The target was the bacterial HK97 gp10 family phage protein.

Target sequence: MIGINFDTLLRTEVFISRISSALGDFRRLFTDYLAPFAYAEIDDIFETEGRGSWAAVDPIYAARKAVSHPGKGILEREGTYRNAATHPNHPGSLVEVSQTELVLGVRGTYFESTFGANYPGLHEAGNDDQNLSARPVYELIAAGERFEQRMGQLGEKWSREEIRKITPSR

Starting minibinder sequence: LDGLKFTPDQKKIVAAAEEADKIFLENLDGAFPATPEIDKDGNAVVRIKPKKKYMEALQNWGVNQGYLIIAIPEAEDAQKQ

Computed backbone of the complex, before any changes:
Amino acid sequence: MIGINFDTLLRTEVFISRISSALGDFRRLFTDYLAPFAYAEIDDIFETEGRGSWAAVDPIYAARKAVSHPGKGILEREGTYRNAATHPNHPGSLVEVSQTELVLGVRGTYFESTFGANYPGLHEAGNDDQNLSARPVYELIAAGERFEQRMGQLGEKWSREEIRKITPSR
Amino acid sequence: LDGLKFTPDQKKIVAAAEEADKIFLENLDGAFPATPEIDKDGNAVVRIKPKKKYMEALQNWGVNQGYLIIAIPEAEDAQKQ
């Protein structure tokens, strides 16, 4: 009988192990594909004012903040929020990448210390006691009509690249 | 694949790669759900992680490939023939 190639068996096991490890470690997917896409979508939400869903700022709220926090008006707060939410290097930005989780957001403590209130957190759901309309960002991202579809497309692109890198003879 | 010159070992590896690609394409739809939240530290975030279904498909594929491939006789047995 023509012999069984022992080297073939050993290489196949190494290949399977490499595929399993690569397709279970999402750090490059998160860093190179999903985070940049998410930042672009967040910036679009700010540019389109919640894709048209954000209410105008309540004049009572605006007047109250102008008195209680002079020089830190609503426009400055929104610009800082947009910068923190779209720039990973901003001191108000939160970005955590692990093998199996990507977290994108803004640090509540940064906004508490800088503006006296965690207004990104307050804006996400709104606050009737303060006349603060809801201006969700992260809920709109998660509910985006094509966000999960596009993430699947990026996942497909990433997985094919990882398999191609591991495939021998090239 | 048939137009490429592969050794028998490379053909098995390419076939396994094609099967992995197929399995992950079948499980990638909605595989990275985004969950919005205000966490316990007050951070407004979105969390993105793979569905359990995707991780289970990866685990099951790896186990099945390892068991099926390991069933090929060892070189020691081939030498006795």

All structures and binding outcomes here were predicted computationally, and none was measured in an experiment.

The first variant, N43L in the binder's second strand, was expected to reduce affinity. Asn43 had touched the target's Leu94 and hydrogen-bonded to its backbone at Gly108. Leucine, whose side chain cannot hydrogen-bond, met the target's Arg107 instead. The lost polar anchor probably mattered. The starting design remained the template, the best design so far and the basis for the next variant.

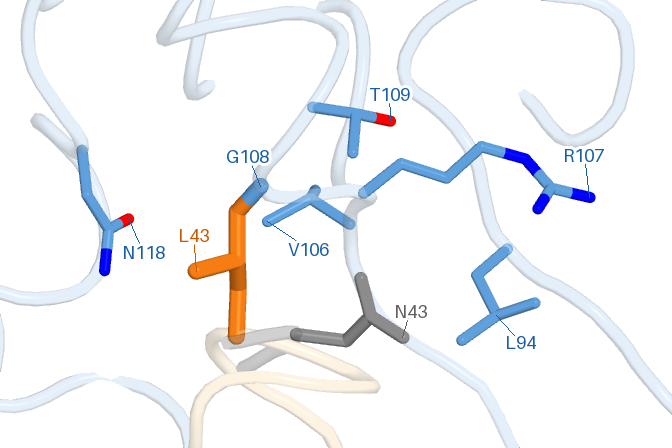
N43L near target Leu94, Arg107 and Gly108, with the old side chain gray, the new one orange and target residues blue. Throughout, dashed lines are the polar contacts of just the one model drawn; the text goes by what most predictions agree on, which may be fewer bonds.

Predicted affinity was also lower with L25D+I38H+K49L. In the first helix, Asp25 formed a salt bridge with target Arg160 but brought a negative charge close to target Glu156. In the first strand, His38 kept isoleucine's contact with target Glu124 but lost Gly121, while the loop residue Leu49 still touched target Glu101. No single substitution could be blamed.

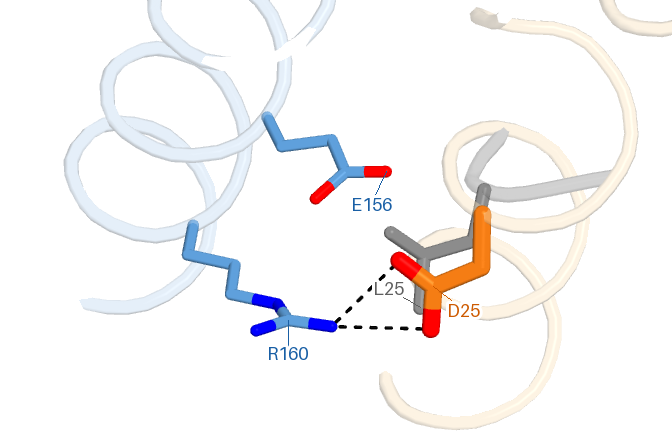
L25D beside target Glu156 and Arg160.

W61F, in the second helix, left computed binding about the same. Both rings rested against the target's Ile16 and Ile19, suggesting that the smaller aromatic covered this hydrophobic patch adequately. The template kept tryptophan.

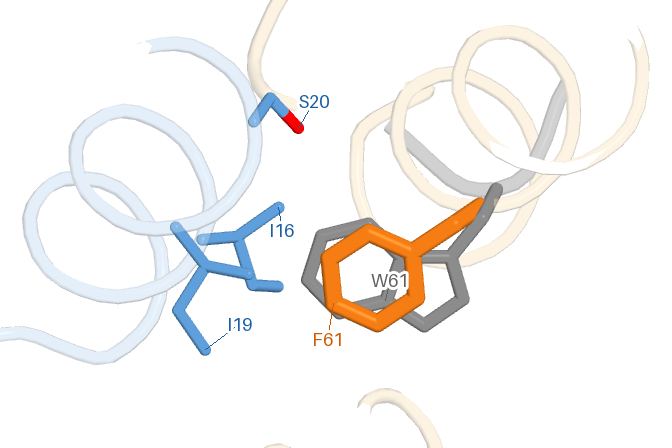
W61F with target Ile16, Ile19 and Ser20.

D21E, in the first helix, was predicted to be tolerated, with no gain to carry forward. The longer acid preserved the salt bridge to target Arg160 and also reached Ile163, an extra contact that apparently added little.

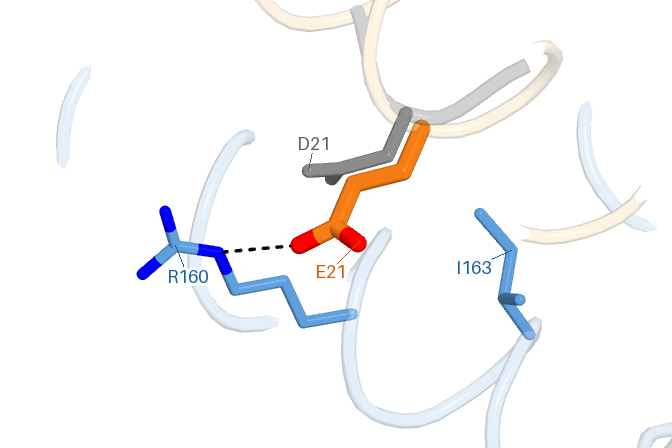
D21E next to target Arg160 and Ile163.

The variant F24Y+A44P+V45I was expected to be a far stronger binder and became the template. The binder shifted on the target. Phe24, in the first helix, had touched target Leu23, whereas Tyr24 lay against target Gly155, Glu156 and Ser159 and hydrogen-bonded to the backbone of Gly152 and Glu156.

In the second strand, Pro44 retained alanine's backbone hydrogen bond to target Val106 and its contact with Tyr138, and added packing against Val106, Pro120 and Gly121. Ile45 touched the same stretch of target strand as valine had. Snugger packing and new hydrogen bonds may both have helped, but the three substitutions arrived together and shared the credit.

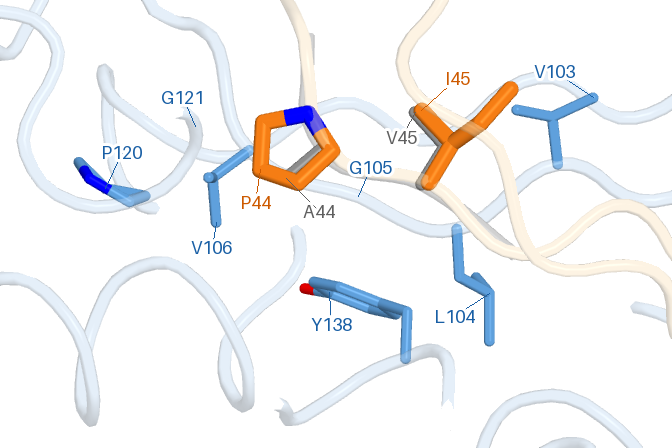
A44P and V45I along target Val103 to Val106, with Pro120, Gly121 and Tyr138.

With P44R, computed binding went down sharply. Arginine kept the backbone hydrogen bond and formed a salt bridge with target Glu124, but gave up packing against Val106 and Gly121, while the binder's Ile38 lost touch with Glu124. Accommodating a long, positively charged side chain here may have cost more than the salt bridge returned.

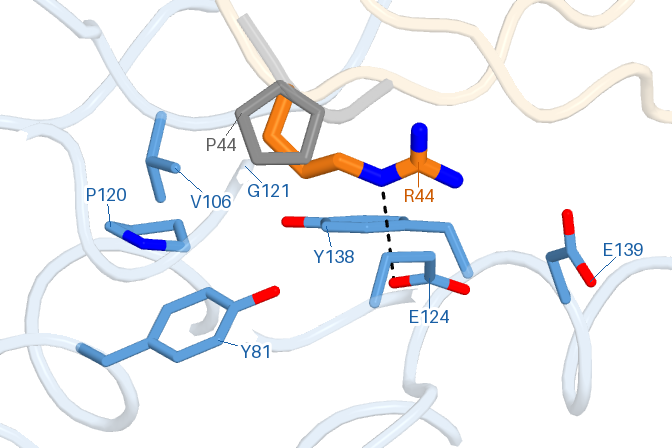
P44R among target Val106, Pro120, Glu124 and Tyr138.

P73F, in the second helix, was expected to enhance affinity and was added to the template. Pro73 had made no consistent contact, whereas phenylalanine reached Thr167, Pro168 and Arg170 at the target's C-terminal end. The new packing could explain the gain, as could removing a proline, which tends to disrupt helices.

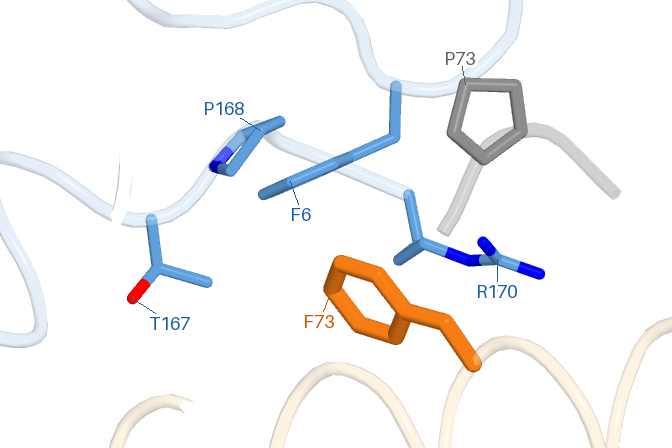
P73F near target Thr167, Pro168 and Arg170, with the old binder laid onto the new pose.

On its own, L25D made little difference to predicted affinity and was not kept. Leucine's contact with target Glu156 gave way to two negative charges close together, perhaps softened by the surrounding water. This hinted that Asp25 was not solely responsible for the earlier setback, although the template had changed since then.

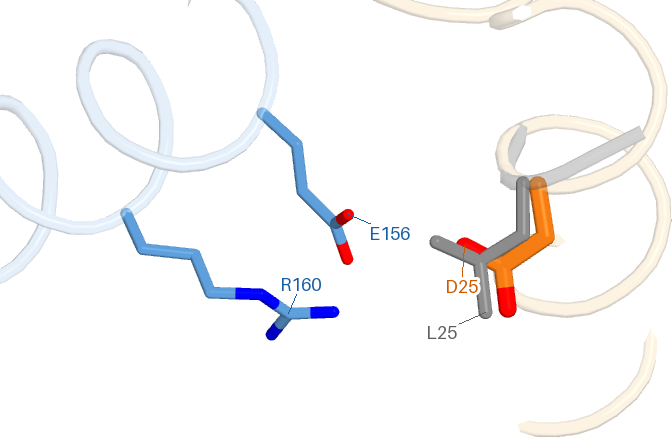
L25D with target Glu156 and Arg160.

Y24F+G42N+R47E was expected to bind about as well as the template, which stayed unchanged. Phe24 lost the hydrogen bonds that tyrosine was by then making to target Ser159 and the Gly155 backbone. In the second strand, Asn42 kept a backbone hydrogen bond to target Asn118, and Glu47 replaced a salt bridge to target Glu101 with a like-charge pairing. The contacts did not explain why these losses cost so little.

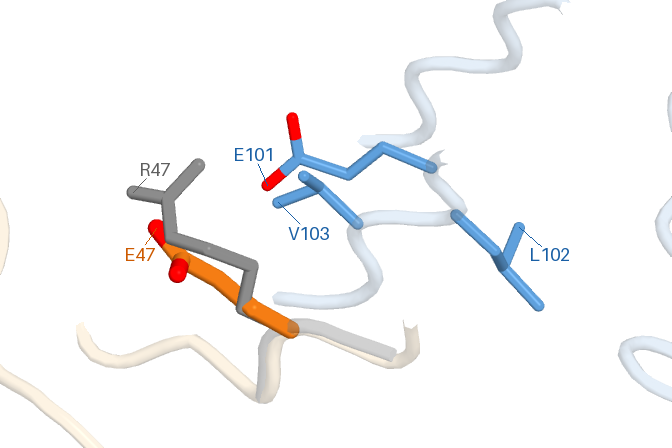
R47E alongside target Glu101, Leu102 and Val103.

P44L was predicted to be tolerated but offered no advantage. Leucine maintained the backbone hydrogen bond to target Val106 and touched Pro120, Gly121, Glu124 and Tyr138. Like arginine, it gave up packing against Val106, so that loss alone was unlikely to explain arginine's result.

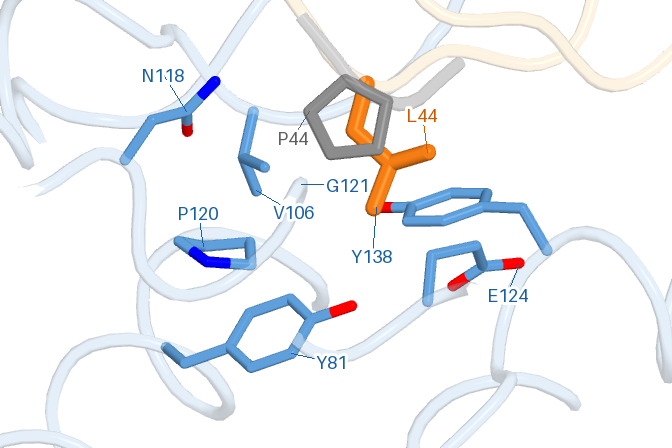
P44L among target Pro120, Gly121, Glu124 and Tyr138.

Computed binding held roughly steady with Y24F+I69T+F73A, and the template stood. Phe24 again lacked tyrosine's hydrogen bonds. In the second helix, Thr69 touched target Phe15 as isoleucine had, while Ala73 reached only target Arg170. The earlier gain at position 73 may therefore have owed more to losing proline than to adding a ring, though the accompanying substitutions left this uncertain.

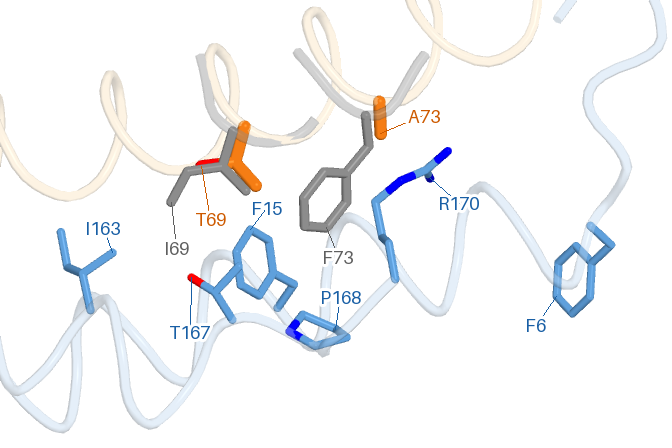
F73A and I69T near target Phe15, Thr167, Pro168 and Arg170.

When W61F was repeated on this template, predicted affinity was essentially unchanged. Trp61 had different neighbors by then: the target's Leu23, Ser159, Arg160 and Ile163. Phenylalanine retained only Arg160 and Ile163, so the larger ring's reach seemed dispensable in this setting too. Tryptophan stayed.

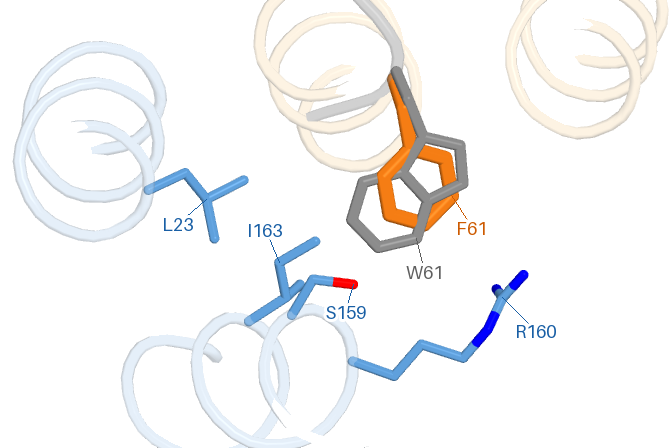
W61F with target Leu23, Ser159, Arg160 and Ile163.

P44N was expected neither to enhance nor to reduce affinity, and was not adopted. Asparagine kept the backbone link to target Val106 and hydrogen-bonded to target Glu124 and the Pro120 backbone. These polar contacts may have offset the packing lost at Val106 and Gly121.

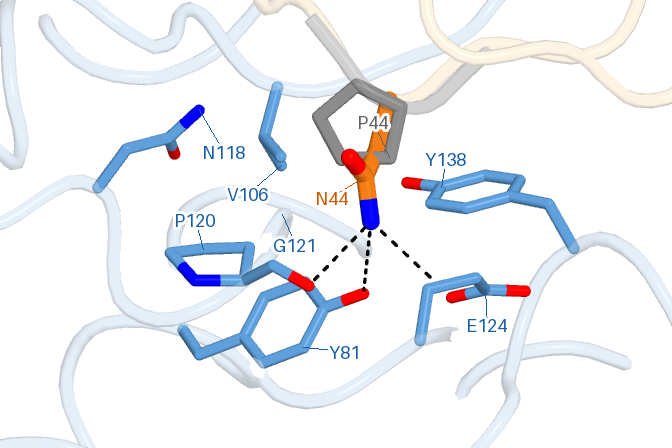
P44N beside target Val106, Pro120, Glu124 and Tyr138.

I48F, in the second strand, was predicted to be neutral, so isoleucine remained. Phenylalanine preserved the backbone pairing with target Leu102 and the contacts with Leu102, Phe147 and Met151. It also reached target Leu104, which the binder's Ile45 stopped touching. This hydrophobic patch apparently had room for a ring without rewarding it.

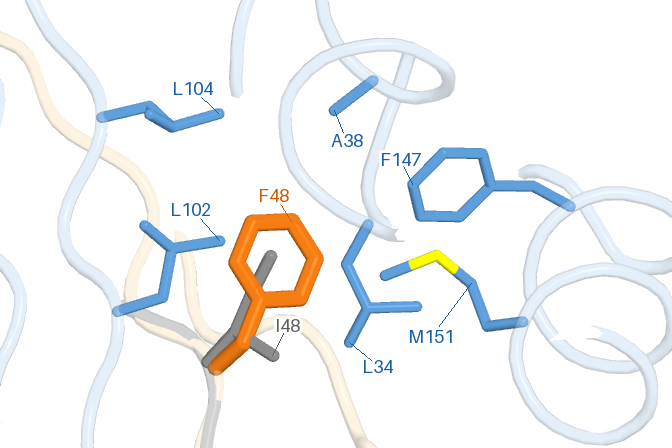
I48F among target Leu102, Leu104, Phe147 and Met151.

With P44Y, computed binding stayed about level, and proline was retained. Tyrosine kept the backbone hydrogen bond to target Val106 and lay against Gly121, Glu124 and Tyr138. That such a large residue fitted suggested that arginine's problem had been its charge or flexibility more than its bulk.

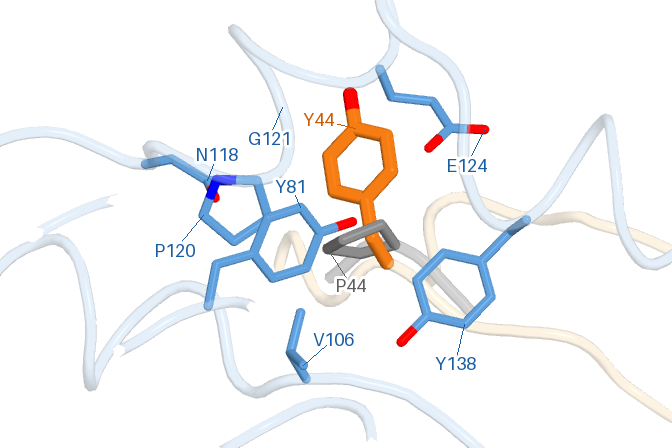
P44Y near target Val106, Gly121, Glu124 and Tyr138.

The best design overall carried F24Y+A44P+V45I+P73F. It was expected to be a far stronger binder than the starting design, and its interface was predicted with confidence.

Final sequence: LDGLKFTPDQKKIVAAAEEADKIYLENLDGAFPATPEIDKDGNPIVRIKPKKKYMEALQNWGVNQGYLIIAIFEAEDAQKQ

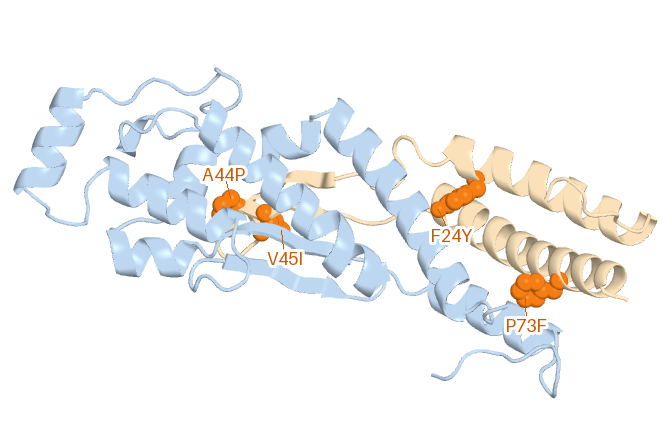
The final complex, with the target pale blue, the binder pale orange and side chains that differ from the start as orange spheres.

The predictions favored a binder that paired a strand with the target's own, through backbone hydrogen bonds from binder positions 44, 46 and 48 to target Val106, Leu104 and Leu102. Hydrophobic side chains surrounded this pairing: Ile45, Val46 and either isoleucine or phenylalanine at 48, with the binder's Phe32 against target Phe26, Leu29 and Met151. Position 43 did better with hydrogen-bonding asparagine than with leucine, while position 44 accepted proline, leucine, asparagine or tyrosine.

In the binder's helices, the modelled interface used an acid at 21 facing target Arg160 and aromatic rings at 24 and 61, though neither tyrosine's hydroxyl nor tryptophan's size appeared essential. Phenylalanine suited position 73, and alanine might also serve. The choices to avoid were arginine at 44, leucine at 43, proline at 73 and the combination L25D+I38H+K49L. An added salt bridge was no guarantee of higher predicted affinity.